Engineer: The target is a nuclear transport factor 2 family protein from Miniimonas, possibly just one domain, and the binder is an antibody Fv.

Target: MIEPSGTASLHEAESAFQVAFRTGDVVALEEILHPDVRYVGPDGITVDRAADLAARRSGVLVLDEVVELDREVQVFGPVGVSRVLLHLAGSVSGQPIDATLIYTRTWQWVEGRWIVVAAHASLGAVGSQVQAA

Starting design: VH: QVQLVQSGSEVKKPGASVTVSCKASGYNFTNSLIHWVRQAPGQGLEWIGWIYPGDRYRNYGQKFEDRVSMTRETSISTAYMELRSLRSDDTAVYYCLTKRYTPGTRSVYWGQGTLVTVSS VL: DIQMTQSPSTLSASVGDRVTITCRASQTVYNFLAWYQQKPGKAPNILIYKASRLVNGVPARFSGGGSGTEFTLTISGLQPDDFATYYCQQYLDAPRTFGQGTKVEIK

The two are predicted to dock like this:
Amino acid sequence: MIEPSGTASLHEAESAFQVAFRTGDVVALEEILHPDVRYVGPDGITVDRAADLAARRSGVLVLDEVVELDREVQVFGPVGVSRVLLHLAGSVSGQPIDATLIYTRTWQWVEGRWIVVAAHASLGAVGSQVQAA
Amino acid sequence: QVQLVQSGSEVKKPGASVTVSCKASGYNFTNSLIHWVRQAPGQGLEWIGWIYPGDRYRNYGQKFEDRVSMTRETSISTAYMELRSLRSDDTAVYYCLTKRYTPGTRSVYWGQGTLVTVSS
Amino acid sequence: DIQMTQSPSTLSASVGDRVTITCRASQTVYNFLAWYQQKPGKAPNILIYKASRLVNGVPARFSGGGSGTEFTLTISGLQPDDFATYYCQQYLDAPRTFGQGTKVEIK
């Protein structure tokens, strides 16, 4: 019997979030992100849900392609953690981005579904510095 | 100038293996994915998989997962695709490609193609 | 896997014509759709990405439209250089999949 809040369901939730994330689907993102979610970017700046959705609606953040390189999930009762390594291409405020980032997302199991309550991104350093010219 | 130069054509018998190489120049090899795509004679395009040359990450189409290995040698900026247990329907031109993003656009660079012929 | 179906398979046209090629996905790919042109003996060249964004250096007579499951490539004022085979490709999910191709021929 598969537990509803187990690792399989967190993998499904992470996959659904990534579709919304890379397509900029603000309706889907609003459903998956907790109203009080805080995201800390690789620059150390904290962004709330309203600001994240606004950046996507306005075209400040545009993702042209996102490829998942690696994923790890862990479940601690009603709490889940996903860590994903993503290769991102797009633009932020008209400036091109072509970078590898590690995202750590904290999830809460609430009323039969996973909701993102916190997220952090840092530069994806695993292996990327080995071949610096 | 981004450039991908592939190894020459191959003729193989069923059951053998083939390795196609793809030498990259003009960009940081470890920072962009290499995709492999094939095209059988007179047919359309079929995606095989990708490798991320900066690390061990790879993704193969389910159709190829048991028979393909993608590797790289970063010191010579070269990607490799090995296809094992060849069948006659593996006869195709095999391409490597990489995608580059610049302000306001995308560029996709293809190798020249490598014909692999599988015949008894 | 997401299946991509192009129509027509072959299209006969004259220089100066306006032609439209349709691509249908078996499930939504949002706007993660590219169009490629391929001439005999050559690797494909990308024309359009993100359903409607023209790649730099591609003539303005090419345009892309649609989203979700239905997409079009339009060539306005067909030129001799445009007689080729065209492929759509989704890049939302693995495996990346192509349409079967549309050959544009001289009438």

How does it sit?

Analyst: Every structure and binding change here is a computed prediction, not an observation. Numbering is sequential along each chain, and residues without VH or VL are the target's. VH covers strands around Val67, Leu69 and Asp98. VL meets a helix at Val19, Arg22 and Thr23. Between them, basic residues from both chains pair with Asp64 and Glu65. This design is the initial reference.

Engineer: What about VH Y57S + VL F32I + VL Y49W + VL R53Q?

Analyst: VH Tyr57 lies against Leu69, Asp70 and Leu85, and VL Phe32 against Arg22 and Thr23. VL Tyr49 grazes Asp64, which forms a salt bridge with VL Arg53. The candidate ranks far worse, with no reliable pose. Removing two aromatic contacts may explain it, but the substitutions cannot be separated.

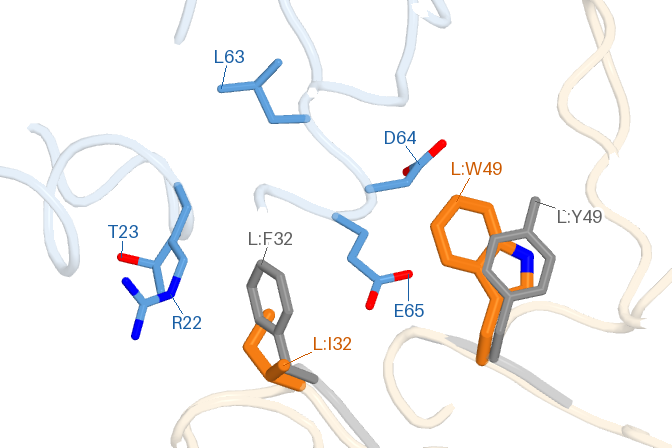
VL F32I and Y49W, overlaid on the earlier pose near Arg22, Thr23 and Asp64, with old side chains gray, new ones orange and target residues blue. Throughout, dashed lines are the polar contacts of just the one model drawn; the text follows the consensus of the predictions, so the two can differ.

Engineer: And VL R53N alone?

Analyst: This replaces the arginine paired with Asp64, and is predicted to be neutral. VL Asn53 makes no lasting contact, while VH Tyr101 gains a hydrogen bond to Asp64. That salt bridge appears dispensable.

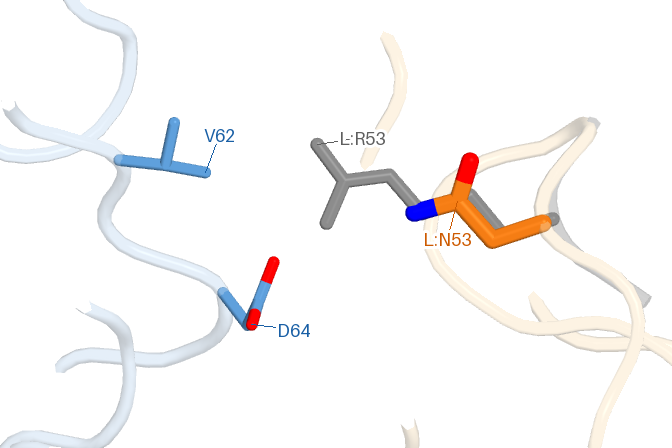
VL R53N beside Val62 and Asp64.

Engineer: What does VH R58T do?

Analyst: VH Arg58, in CDR-H2, has no stable target contact. Predicted affinity stays about level. Threonine makes none either, and new contacts from VH Tyr57 and Tyr101 bring no evident benefit.

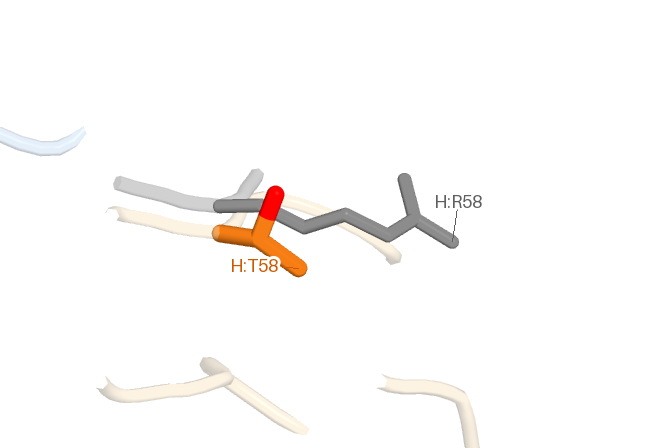
VH R58T, with no target residue near enough to draw.

Engineer: How about VH Y101H + VH P103V + VL R53F + VL L92R?

Analyst: VH Tyr101 hydrogen-bonds to Glu65 and touches Ala89 and Asp98, while VH Pro103 meets Pro96. VL Arg53 pairs with Asp64, and VL Leu92 holds Arg22 by packing and a backbone hydrogen bond. The result is a predicted loss. The histidine adds hydrogen bonds to Asp64 and Gly90, and the valine keeps Pro96, but the phenylalanine loses Asp64. VL Arg92 retains only the backbone bond, placing like charges together, which is one possible cause.

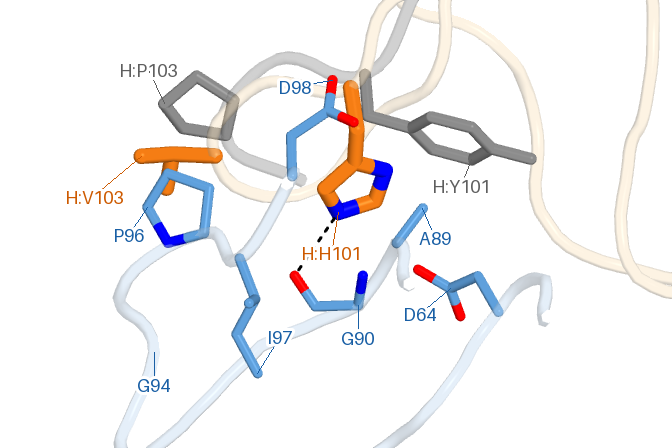
VH Y101H and P103V near Asp64, Gly90, Pro96 and Asp98.

Engineer: What happens with VH Y52L?

Analyst: VH Tyr52 rests on Leu69 and hydrogen-bonds to Thr100. Predicted affinity falls sharply, and the pose becomes uncertain. Leucine offers neither a flat ring nor a hydroxyl, so either or both probably matter.

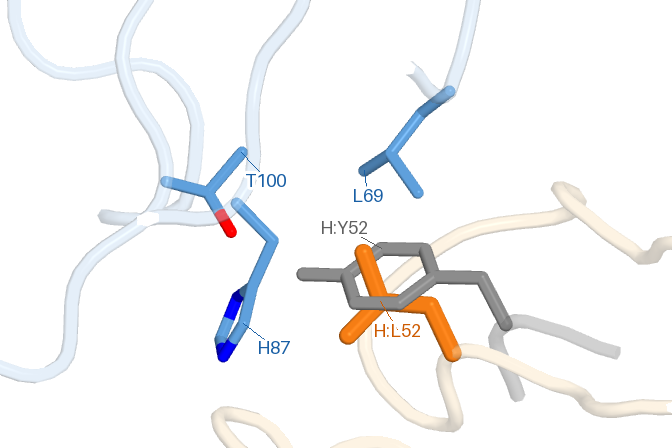
VH Y52L near Leu69, His87 and Thr100.

Engineer: And VH G54H + VL F32L?

Analyst: VH Gly54 makes no persistent contact, and VL Phe32 covers Arg22 and Thr23. The pair brings a large predicted loss. The histidine finds no partner, and the leucine keeps both helix contacts. VH Arg100 gains a salt bridge to Asp98, but VL Lys50 loses Asp64 and VL Tyr91 loses Glu65. Either substitution might unsettle that central region.

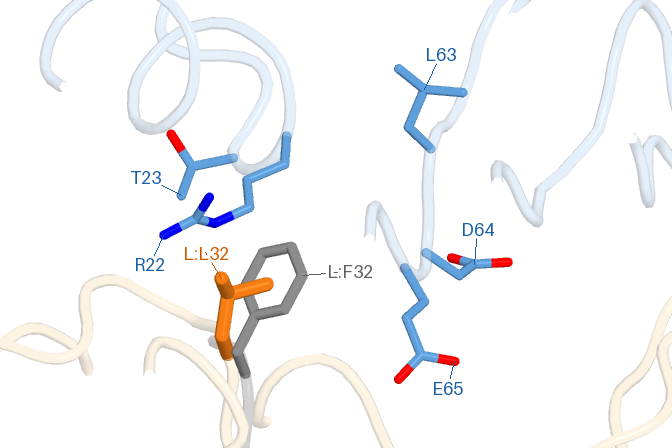
VL F32L near Arg22, Thr23, Asp64 and Glu65.

Engineer: What of VH Y57E + VL L92Y?

Analyst: VH Tyr57 spans Leu69, Asp70 and Leu85, and VL Leu92 sits against Arg22. This is predicted to be strongly deleterious, leaving no trustworthy pose. Glutamate seems ill suited to two leucines and an aspartate, though the new tyrosine may contribute.

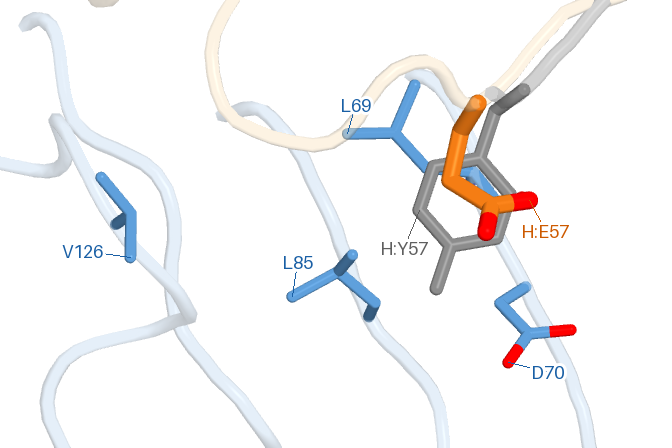
VH Y57E near Leu69, Asp70 and Leu85.

Engineer: How does VL L92F + VL D93E fare?

Analyst: Both CDR-L3 residues engage Arg22, VL Leu92 through packing and its backbone, VL Asp93 through a salt bridge. The candidate ranks better and becomes the reference. VL Phe92 keeps Arg22 and also reaches Val19, the glutamate has no steady partner, and VL Tyr49 settles against Asp64. Broader nonpolar coverage plausibly outweighs the lost bridge, although neither substitution is tested alone.

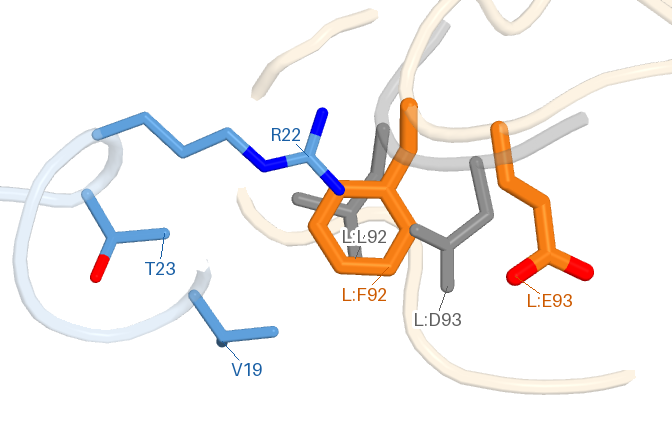
VL L92F and D93E beside Val19, Arg22 and Thr23.

Engineer: What about VH K99H + VH R106H + VL Y49T + VL K50N?

Analyst: VH Lys99 and Arg106 form salt bridges with Glu65. VL Tyr49 touches Asp64, and VL Lys50 pairs with it while bonding to the Leu63 backbone. Together they are predicted to diminish binding greatly, and no dependable pose emerges. Histidine is mostly uncharged at neutral pH, so the acidic patch probably loses three positive partners at once.

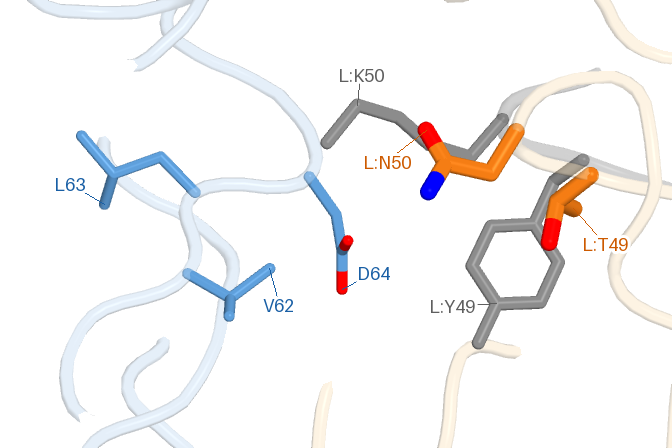
VL K50N and Y49T, overlaid on the earlier pose near Val62, Leu63 and Asp64.

Engineer: And VL F32Y?

Analyst: VL Phe32 leans on Arg22 and Thr23. With a hydroxyl added, predicted affinity falls. The tyrosine hydrogen-bonds to the Arg22 backbone but gives up Thr23, and VL Tyr49 loses Asp64. The site seems to prefer phenylalanine's fit to an extra polar bond.

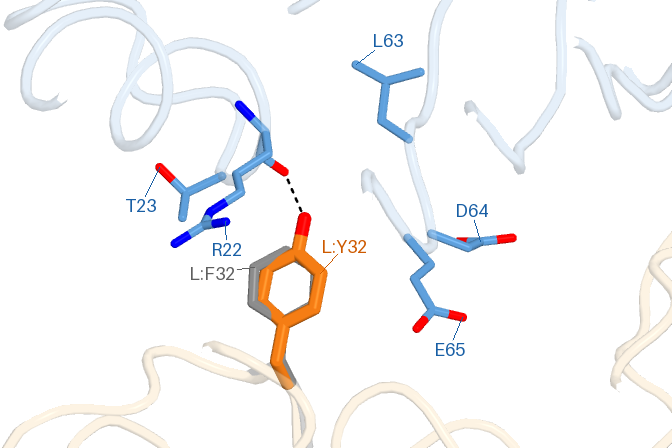
VL F32Y near Arg22, Thr23 and Asp64.

Engineer: What comes of VH G54S + VH Y101F?

Analyst: VH Gly54 brushes Val126. In this reference, VH Tyr101 touches Asp64 and Ala89, with a backbone hydrogen bond to Asp98. The candidate ranks worse. The serine has no stable contact, and the phenylalanine shifts to Gly90 and Pro96. The hydroxyl may help position the ring, or the CDR-H2 loop may need its glycine.

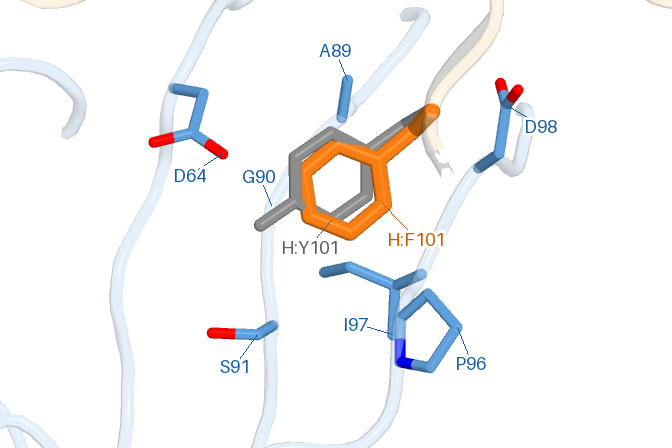
VH Y101F near Asp64, Ala89, Gly90, Pro96 and Asp98.

Engineer: How about VL Y30L + VL R96Y?

Analyst: VL Tyr30 covers Val19 and Thr23, and VL Arg96 forms a salt bridge with Glu65. The predicted loss is large, with no convincing pose. A helix contact and a charge pair change together, so either could be responsible.

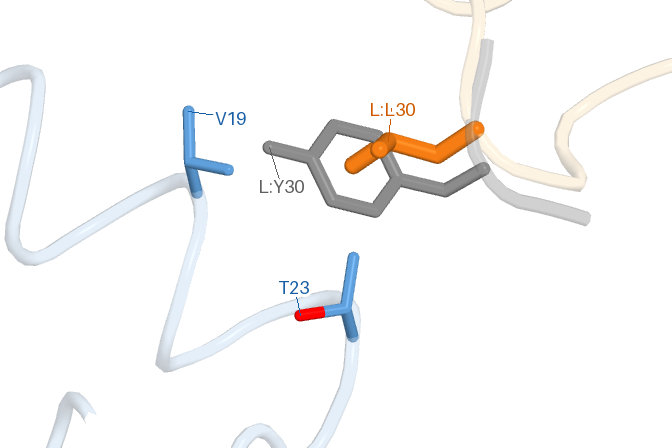
VL Y30L beside Val19 and Thr23.

Engineer: What does VH D55G do?

Analyst: VH Asp55 only skims Val126. The substitution is predicted to boost binding and joins the reference. Glycine makes no steady contact, but VH Leu33 now reaches His87. Extra loop freedom or removal of an unpaired charge might let VH seat better.

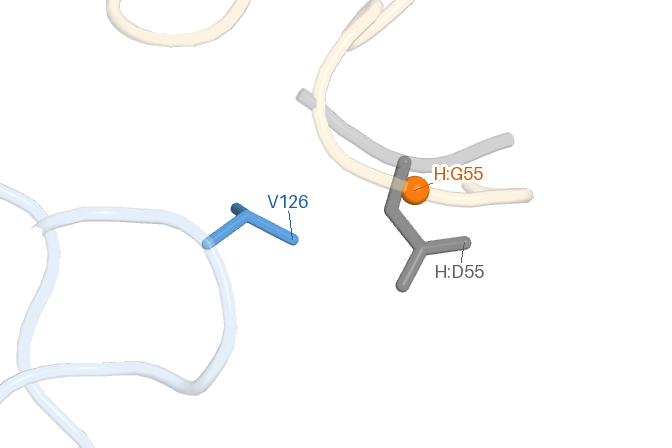
VH D55G near Val126.

Engineer: And VH G55S?

Analyst: That glycine has no lasting target partner. Serine is predicted to be deleterious. It grazes Gln129, and VH Tyr57 gains a hydrogen bond to Asp70, so contacts do not explain the result. Since glycine outranks both aspartate and serine, backbone shape or limited room seems likelier than charge alone.

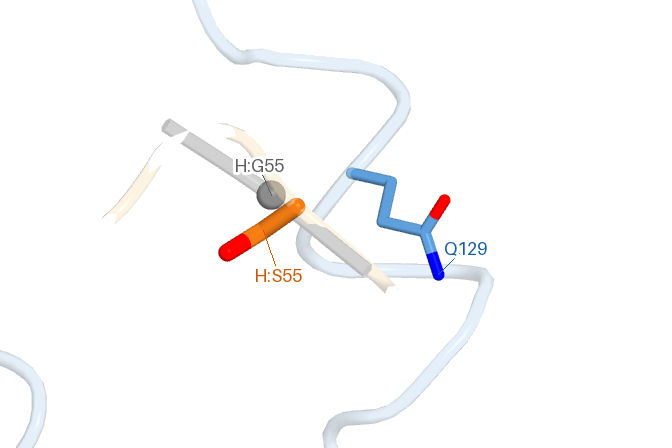
VH G55S near Gln129.

Engineer: What about VH S32H + VH R100H + VH P103R + VL R96Y?

Analyst: VH Ser32 has no stable contact, VH Arg100 grazes Asp98, VH Pro103 rests on Pro96, and VL Arg96 pairs with Glu65. This is a predicted gain, and the candidate becomes the reference. VH His32 packs against Asp98, while the other three only brush the target. Asp64 trades its salt bridges with VL Lys50 and Arg53 for one with VH Arg106 and a hydrogen bond from VL Tyr91. VH Leu33 loses His87.

No single substitution can take the credit. However, VL R96Y is tolerated here, which casts suspicion on VL Y30L in the earlier pair, albeit in a different background.

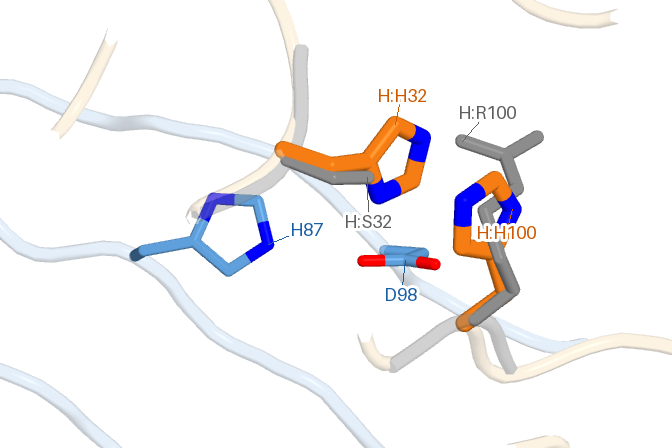
VH S32H and R100H near His87 and Asp98.

Engineer: Which design comes out best overall?

Analyst: This reference, carrying VH S32H + D55G + R100H + P103R and VL L92F + D93E + R96Y. It ranks far better than the start, with a confidently predicted interface.

Final design: VH: QVQLVQSGSEVKKPGASVTVSCKASGYNFTNHLIHWVRQAPGQGLEWIGWIYPGGRYRNYGQKFEDRVSMTRETSISTAYMELRSLRSDDTAVYYCLTKHYTRGTRSVYWGQGTLVTVSS VL: DIQMTQSPSTLSASVGDRVTITCRASQTVYNFLAWYQQKPGKAPNILIYKASRLVNGVPARFSGGGSGTEFTLTISGLQPDDFATYYCQQYFEAPYTFGQGTKVEIK

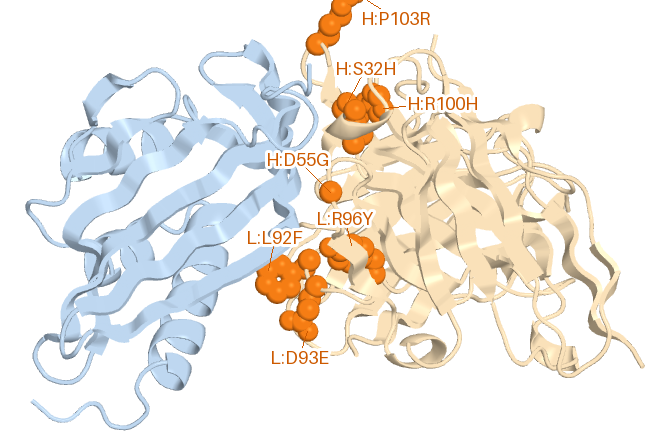
The final complex, with the target pale blue, the binder pale orange and side chains that differ from the start as orange spheres.

Engineer: So what does this target want?

Analyst: The predictions favor aromatic cover on both sides of a charged center. On the helix, that means VL Tyr30, Phe32 and Phe92 over Val19, Arg22 and Thr23. On the strands, VH Trp50, Tyr52 and Tyr57 surround Leu69, with VH Tyr52 also bonding to Thr100, while VH Tyr101 and His32 meet Asp98. Between them, Asp64 and Glu65 suit basic partners at VH 99, VH 106 and VL 50, though the salt bridges from VL 53, 93 and 96 appear expendable. Glycine is favored at VH 55, and tentatively at VH 54.

The predictions argue against shrinking the interface aromatics, adding a hydroxyl to VL Phe32, removing several central positive charges together, and probably placing an acid beside Asp70 or a base beside Arg22.